Nanobody mutants against a bacterial phosphoesterase

Target phosphoesterase: MASVDYNRSLGASTQSGWAGPAAPSRQAHRTEQGDPHPVPSTIGLISDTHGLLRASAMRALEGVALIVHAGDVGNRDVLFELAALAPVHAVHGNVDDPHVPELAGHRWLSVEGWRVHVSHGHEVGRPSPALLLRRYPEAGLLVFGHTHRAVVHREGARLVVNPGAAGPRRFDVTPSVARVTLSPGQAEVEIVPID

Starting nanobody: QVQLQESGGGLVQAGGSLRLSCAVSGSISSFTIMDWYRQAPGKQRELVASLYSSGDTYYADSVKGRFTITRDNAKNTVYLQMNSLKPEDTAVYYCHARRYRGGLVLTPLDYWGQGTQVTVSS

Structure prediction before any mutation:
């Protein structure tokens, strides 16, 4: 379970109960009881849905510990649908109404020792890994959107990820989401093409 | 309290058909995803089929082309039509429904049925 730095927002983190009595578990990787080693956490990244949420995107994000939406949501129903899979942390993009209660200007999360920053990126104009690394120097993982292009950029121990756009296809850019598996000091990024 | 109740399981010969039903005690339209899972003895539970509120579907490769998930909103029921059954389809089948709880962080809520046994003899 990821922690949220509430100093950046007024809301407190909400913990949902997943345990159903006697119900079979879907995937057990999240709950290894009695193992002294921490289990890596996989988080889902999605951006620039622009009101469209594909079933292939939902399938690609199954089993993640939480979902980050990096903005340009387009329609609140996208967030409600994603929330059936995992807790959703979302920011607004340039096409979103910034007063929607589920959307923040940016978010900070702590996941497996990673300080994660999420913004749409439009706040720096045309975002790039270099601009975002300078803008948010305390982040170990920076997640952004806006450009509709998947990016995985490593700079030292720091990582910048754009999951690509998950909404309507634009030109020859394949829609995508990302899965990021985090453990202390390690991050594995998978850009997942969706149809 | 939302309750899911499966029915329609039983013993069937290989090559036969069954239709499972899952009655939902609330409005089925309030759920984003309806799933069928199955668990064979000694194996992990596996997803069989999903029906999204958009109308899109997903099927595991092992059942694709043989199984069909559908819903009837007026009857608050989701179905799994299982054709061309094989002994490998023998399992307890579970209905699963997913929606969300509101708040600053939207979080999932999910509900499970009790399961219904399907046994396919050779």
């Amino acid at each position: 379970m990821a922690s949220v730095d509430y100093n950046r927002s007024l809301g407190a983190s909400t913990q949902s109960g997943w345990a159903g009595p006697a119900a079979p578990s879907r995937q057990a990787h999240r709950t290894e009881q009695g193992d002294p080693h921490p289990v890596p956490s996989t988080i889902g990244l999605i951006s620039d849905t622009h009101g469209l949420l594909r079933a292939s995107a939902m399938r690609a994000l199954e089993g993640v510990a939480l979902i980050v939406h990096a903005g340009d949501v387009g329609n609140r129903d996208v967030l409600f649908e994603l929330a059936a899979l995992a807790p959703v942390h979302a920011v607004h993009g340039n096409v979103d109404d910034p007063h929607v209660p589920e959307l923040a200007g940016h978010r900070w999360l702590s996941v497996e020792g990673w300080r994660v920053h999420v913004s749409h990126g439009h706040e720096v104009g045309r975002p790039s890994p270099a601009l975002l690394l300078r803008r948010y120097p305390e982040a170990g993982l920076l997640v952004f959107g806006h450009t509709h292009r998947a990016v995985v950029h490593r700079e030292g121990a720091r990582l910048v990820v754009n999951p690509g756009a998950a909404g309507p296809r634009r030109f020859d850019v394949t829609p995508s989401v990302a899965r990021v598996t985090l453990s202390p000091g390690q991050a594995e990024v998978e850009i997942v093409p969706i149809d | 309290q939302v309750q899911l109740q499966e029915s329609g399981g039983g013993l069937v010969q290989a090559g036969g058909s069954l239709r499972l039903s899952c009655a939902v005690s609330g409005s089925i339209s309030s759920f984003t995803i309806m799933d069928w899972y199955r668990q064979a003895p000694g194996k992990q539970r596996e997803l069989v089929a999903s029906l999204y509120s958009s109308g899109d579907t997903y099927y595991a490769d092992s059942v694709k082309g043989r199984f069909t998930i559908t819903r009837d909103n007026a009857k608050n029921t989701v179905y799994l039509q299982m054709n061309s059954l094989k002994p490998e389809d023998t399992a307890v089948y579970y209905c699963h429904a997913r929606r969300y709880r509101g708040g600053l962080v939207l979080t999932p809520l999910d509900y499970w049925g009790q399961g219904t046994q399907v046994t396919v003899s050779s």

The site comprised two helical stretches of the target, Ala55 to Arg59 and Leu79 to Leu85, the strand residues Val88 and His89, and neighboring loop residues including Glu62, Pro87 and Glu102. All structures, and all gains and losses in binding, were computational estimates rather than measurements. Nanobody numbering is sequential along the chain.

Mutant 1. R98G, Y100I and P108T altered CDR3 of the starting design. Arg98 had formed a salt bridge with target Glu62, Tyr100 had rested on target Phe80 and Ala83, and Pro108 had covered target Ala84 through Pro87. Predicted affinity showed a steep decline from the start. No reliable pose emerged. Losing both the charge pair and the rigid proline may have unsettled the loop.

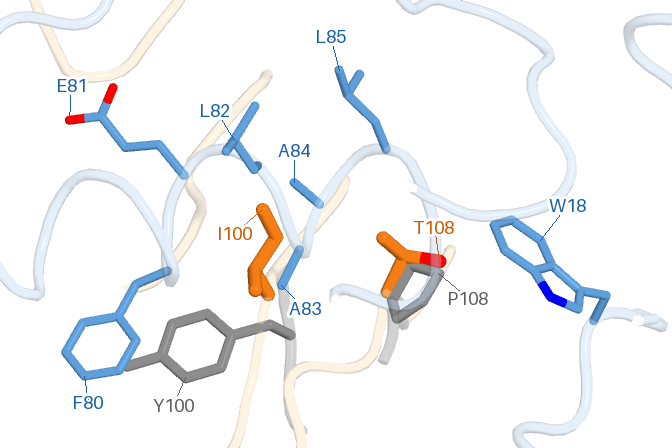
P108T and Y100I overlaid on the earlier pose near target Phe80, Ala83 and Ala84, with old side chains gray, new ones orange and target residues blue. Dashes in these pictures mark polar contacts in a single prediction; the text counts only contacts that most of the models share.

Mutant 2. Y52F, Y100Q and L104T came next. Tyr52 in CDR2 had lain against target Ala55 and Met58, Tyr100 against target Phe80 and Ala83, and Leu104 in CDR3 had grazed target Pro101, Glu102 and Arg107. Modelled binding strength was far lower than for the start. The nanobody could not be placed with confidence. Polar glutamine was possibly ill suited to the greasy Phe80 patch.

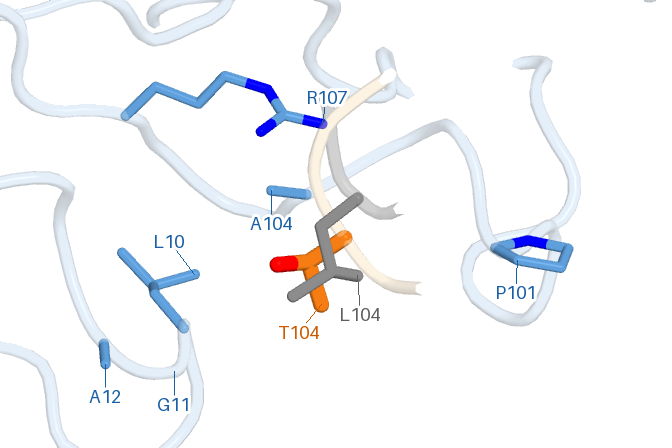
L104T near target Pro101, Ala104 and Arg107.

Mutant 3. T32I and T107I replaced two threonines, one in CDR1 touching target Glu81 and Ala84, the other in CDR3 touching target Pro87. Predicted engagement faded sharply relative to the start. The pose was uncertain, and the old contacts did not explain why these modest additions of nonpolar bulk fared so poorly.

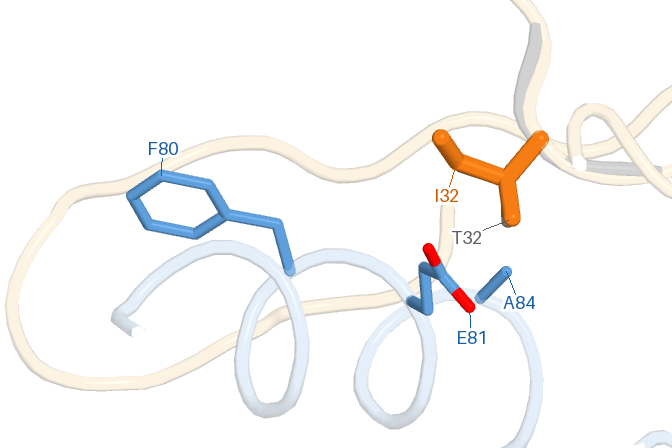
T32I overlaid on the earlier pose beside target Phe80, Glu81 and Ala84.

Mutant 4. Y52R, L106Y and P108I were combined. Besides the Tyr52 and Pro108 contacts described above, this involved Leu106 in CDR3, which had nestled among target Leu79, Phe80, Ala83 and Glu102, with a backbone hydrogen bond to target Val88. The changes seemed, by prediction, to hurt the starting design badly. No dependable complex resulted. Tyrosine may have been too large for the leucine's niche, and arginine could have been repelled by target Arg59.

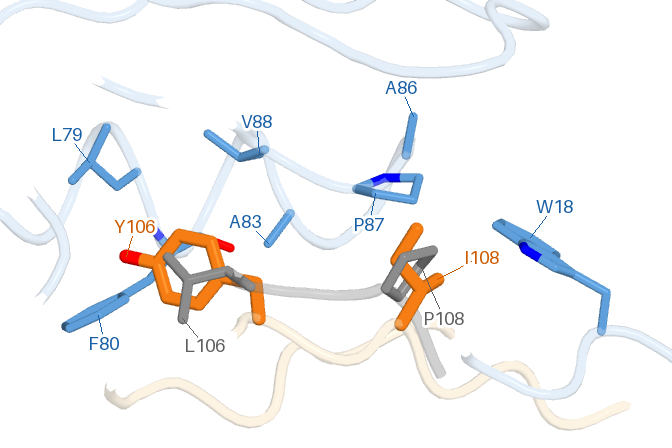
L106Y and P108I overlaid on the earlier pose near target Leu79, Phe80, Pro87 and Val88.

Mutant 5. I33Y and R99Y introduced two aromatic rings. Ile33 in CDR1 had contacted target Met58 and Ala84, while Arg99 in CDR3 had only brushed target Ala83 and Ala84. Computed binding was much weaker than for the start. With the pose unresolved, crowding at position 33 was only a plausible explanation.

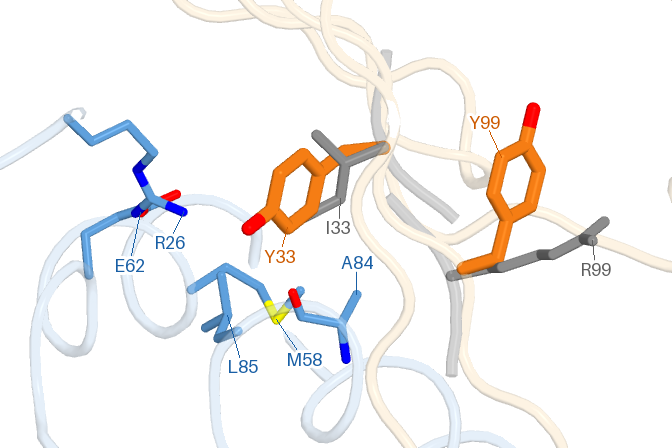
I33Y and R99Y overlaid on the earlier pose near target Met58, Ala84 and Leu85.

Mutant 6. G103R and D110Q altered CDR3, where Gly103 had skimmed target Glu102 and Asp110 had no lasting contact. The pair improved predicted affinity over the start and was carried forward. Arg103 lightly touched target Phe80 and Glu102, and Gln110 grazed target Ser13 and Gln15. In a shifted pose, Leu104 settled against target Glu102 and Leu106 against target Val88, while Ile33 left target Ala84. A more positive loop perhaps suited the acidic residues nearby.

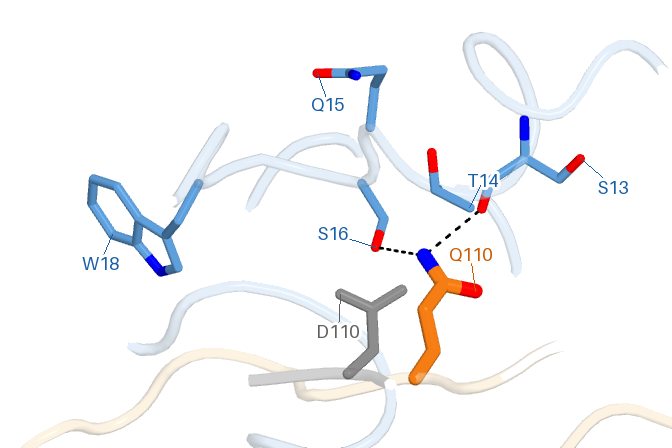
D110Q near target Ser13, Gln15 and Trp18.

Mutant 7. R98Y and L106V were made on mutant 6, replacing the arginine paired with target Glu62 and the leucine lodged among target Leu79, Phe80, Ala83, Val88 and Glu102. Predicted affinity declined greatly from the best design so far. No trustworthy pose was found. As in mutant 1, the missing salt bridge was a suspect.

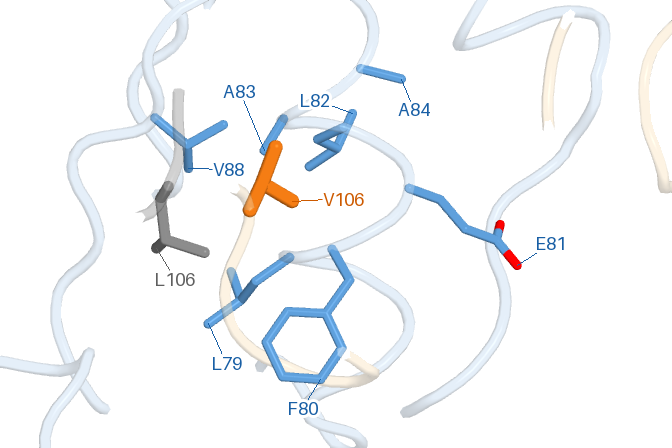
L106V overlaid on the earlier pose near target Leu79, Phe80, Ala83 and Val88.

Mutant 8. L106I, P108E and L109G reworked CDR3. Leu106 had occupied its niche by target Phe80, Pro108 had spanned target Ala84 through Pro87, and Leu109 had no persistent partner. Expected binding strength was far below that of mutant 6. The placement was unreliable. Glutamate put a charge against a nonpolar surface, and glycine may have loosened the loop.

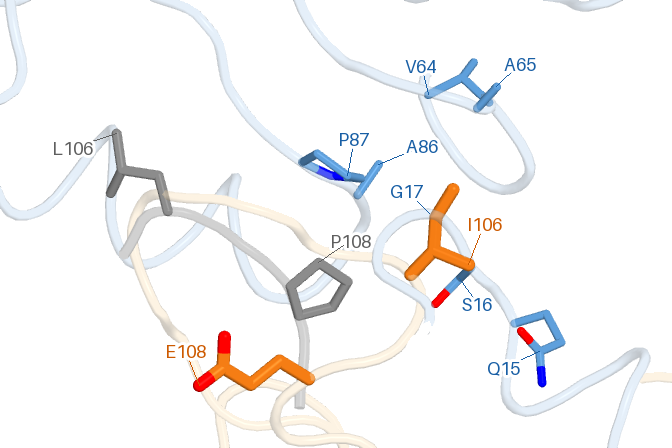
L106I and P108E overlaid on the earlier pose near target Ala86 and Pro87.

Mutant 9. T32K, L104P and T107R replaced residues that had touched target Glu81 and Ala84, Pro101 and Glu102, and Pro87, respectively. Predicted engagement intensified relative to mutant 6, and all three changes were kept. Lys32 retained the threonine's contacts and added target Phe80. Pro104 had no steady partner, and Arg107 only brushed target Ala83 and Pro87. The pose moved: Ile33 regained target Ala84, Ser53 in CDR2 hydrogen-bonded to target Glu81, and Leu106 lost its packing against target Val88. Lysine's long, positively charged side chain may have suited the Phe80 and Glu81 surface, though its contribution was not isolated.

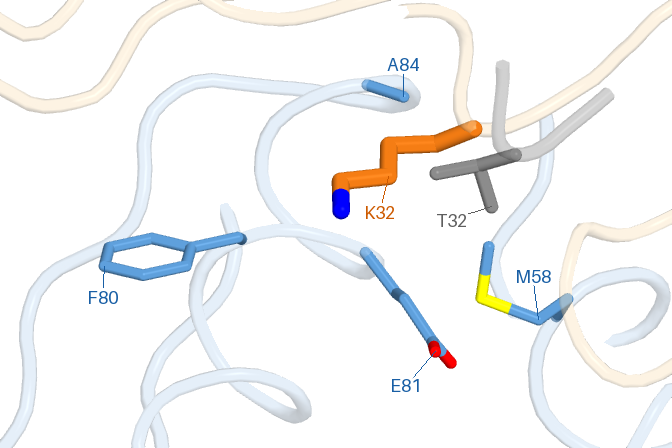
T32K beside target Phe80, Glu81 and Ala84.

Mutant 10. Y52F, Y100P and Y111L removed three tyrosines. Tyr52 had met target Ala55 and Met58, Tyr100 had met target Phe80 and Ala83, and Tyr111 in CDR3 had no stable contact. The changes seemed to hurt predicted binding relative to mutant 9. The nanobody shifted, putting Phe52 on target Met58, Arg59 and Leu85, and Pro100 on target Phe80 and Ala84, with Leu111 still free. Binder Asp56 traded target Ala55 for a salt bridge with target Arg59, and Leu47 reached target Glu62. However, Ile33 lost target Met58, Ser53 lost its hydrogen bond, and binder Asp35 approached the like-charged Glu62, which together probably outweighed the gains.

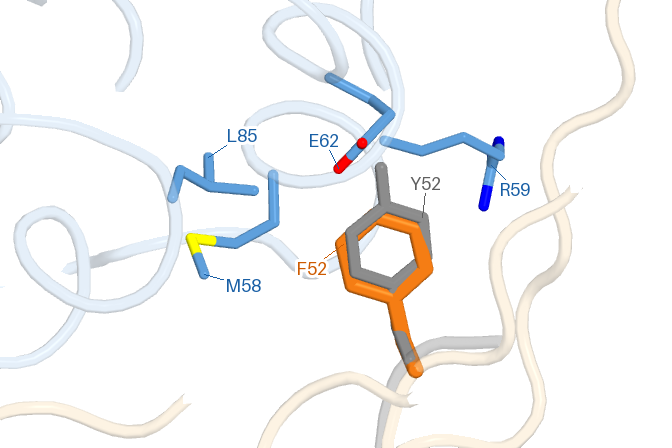
Y52F near target Met58, Arg59 and Leu85, with the old binder overlaid on the new pose.

Mutant 11. K32N, S53H and P108H involved all three CDRs. Lys32 had lain along target Phe80, Glu81 and Ala84, Ser53 had bonded to target Glu81, and Pro108 had covered target Ala84 through Pro87. Computed binding was much weaker than for mutant 9. No convincing pose remained, possibly because both partners of Glu81 and the proline went at once.

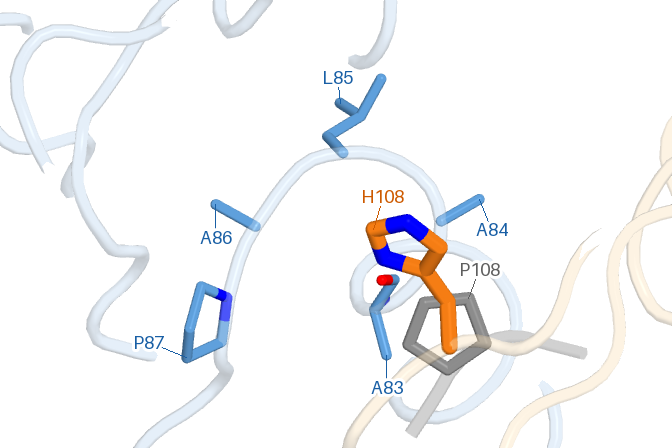
P108H near target Ala84, Leu85, Ala86 and Pro87.

Mutant 12. Y100V and L106V shortened two CDR3 side chains that had shared target Phe80 and Ala83. Leu106 had also supplied the backbone bond to target Val88. The pair improved predicted affinity over mutant 9 and was retained. Val100 kept the tyrosine's contacts, whereas Val106 merely grazed target Pro87. In the altered pose, Pro104 moved onto target Phe80 and took over the Val88 bond, Val105 lay against target His89, and Pro108 left target Leu85 and Pro87. Smaller side chains apparently let the loop reseat. L106V had fared differently in mutant 7, which lacked both Arg98 and Pro104.

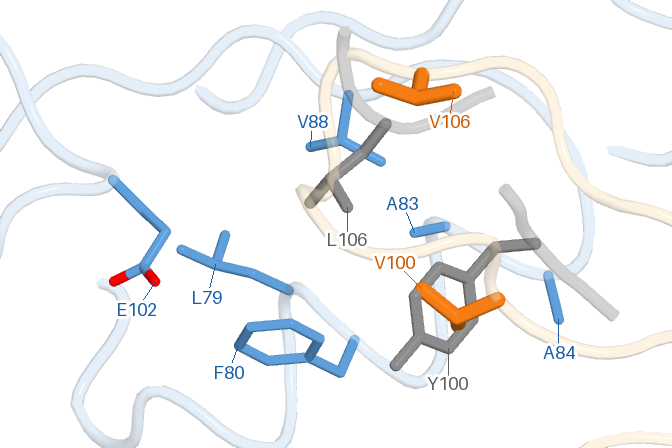
L106V and Y100V near target Phe80, Ala83 and Val88.

Mutant 13. I33F and V106L enlarged Ile33, which had fitted against target Met58, Ala84 and Leu85, and Val106, which had scarcely reached target Pro87. Predicted affinity fell steeply from mutant 12. The pose was indeterminate. Leucine had been accommodated earlier, so suspicion fell on a second aromatic at position 33, although leucine might now have competed with Pro104.

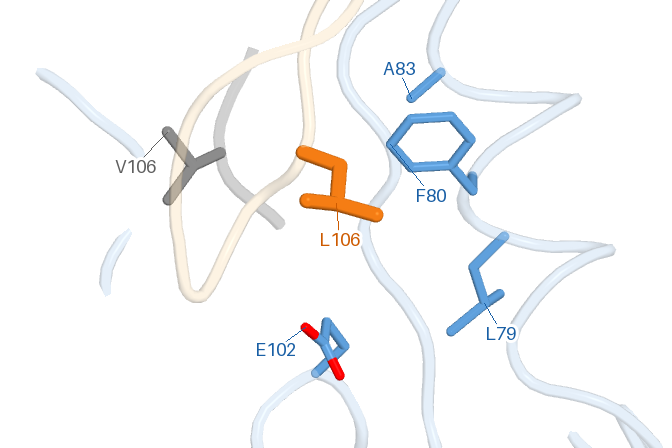
V106L near target Leu79, Phe80 and Ala83.

Mutant 14. Y52F and Y111F each removed a hydroxyl. Tyr52 had rested on target Ala55 and Met58, and Tyr111 had no regular partner. Modelled binding strength was far lower than for mutant 12. Phe52 kept only Met58, and Phe111 stayed unengaged. As the pose shifted, Arg98, Val105 and Val106 gained target Ala84, Pro87 and Phe80, respectively. Ile33 lost target Leu85, and Pro104 lost both target Phe80 and its backbone bond to Val88. That lost anchor probably mattered, though how the hydroxyls influenced it was unclear.

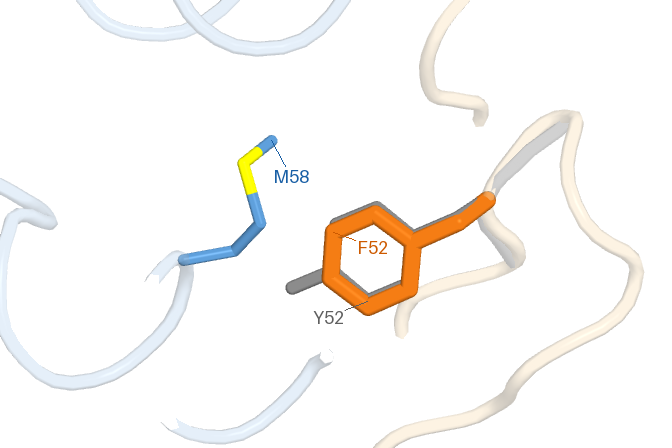
Y52F beside target Met58, with the old binder overlaid on the new pose.

Mutant 15. S53G and R98F removed the hydrogen bond to target Glu81 and the salt bridge to target Glu62. Predicted engagement faded greatly compared with mutant 12. No credible pose was obtained, consistent with these polar links helping to orient the nanobody.

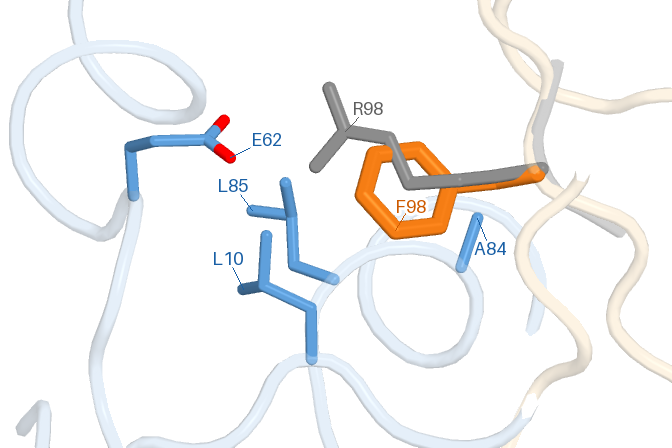
R98F overlaid on the earlier pose near target Glu62, Ala84 and Leu85.

Mutant 12 was the best overall, carrying T32K, Y100V, G103R, L104P, L106V, T107R and D110Q. It had a confidently modelled interface and was predicted to bind far better than the start.

Final nanobody: QVQLQESGGGLVQAGGSLRLSCAVSGSISSFKIMDWYRQAPGKQRELVASLYSSGDTYYADSVKGRFTITRDNAKNTVYLQMNSLKPEDTAVYYCHARRVRGRPVVRPLQYWGQGTQVTVSS

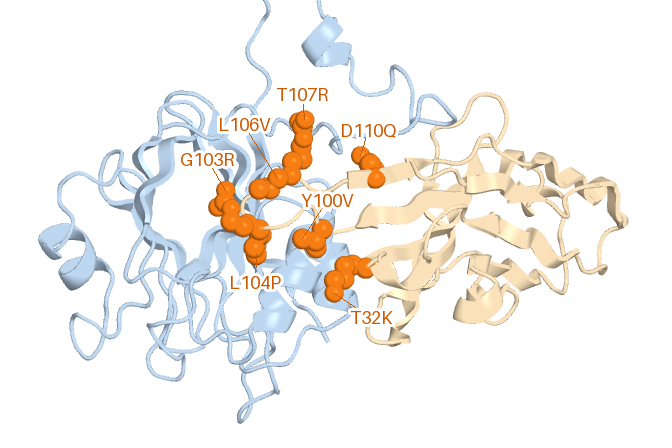
The final complex, with the target pale blue, the nanobody pale orange and side chains differing from the start as orange spheres.

The predictions favored compact nonpolar side chains on this target's hydrophobic face: binder Ile33 on Met58, Ala84 and Leu85, Val100 on Phe80 and Ala83, and Pro108 on Ala84 and Ala86. Binder Pro104 covered Phe80 and bonded through its backbone to Val88, with Val105 against His89 and a small residue at 106. Around this core they favored binder Arg98 paired with Glu62, Ser53 bonded to Glu81, Lys32 against Ala84, Tyr52 on Ala55 and Met58, and Leu47 and Tyr58 against Arg59.

Because changes always came in groups, these preferences remained inferences. The predictions argued against aromatic rings at binder position 33 and against replacing Tyr52, Ser53, Arg98 or Pro108, since every mutant that did so was expected to bind less well.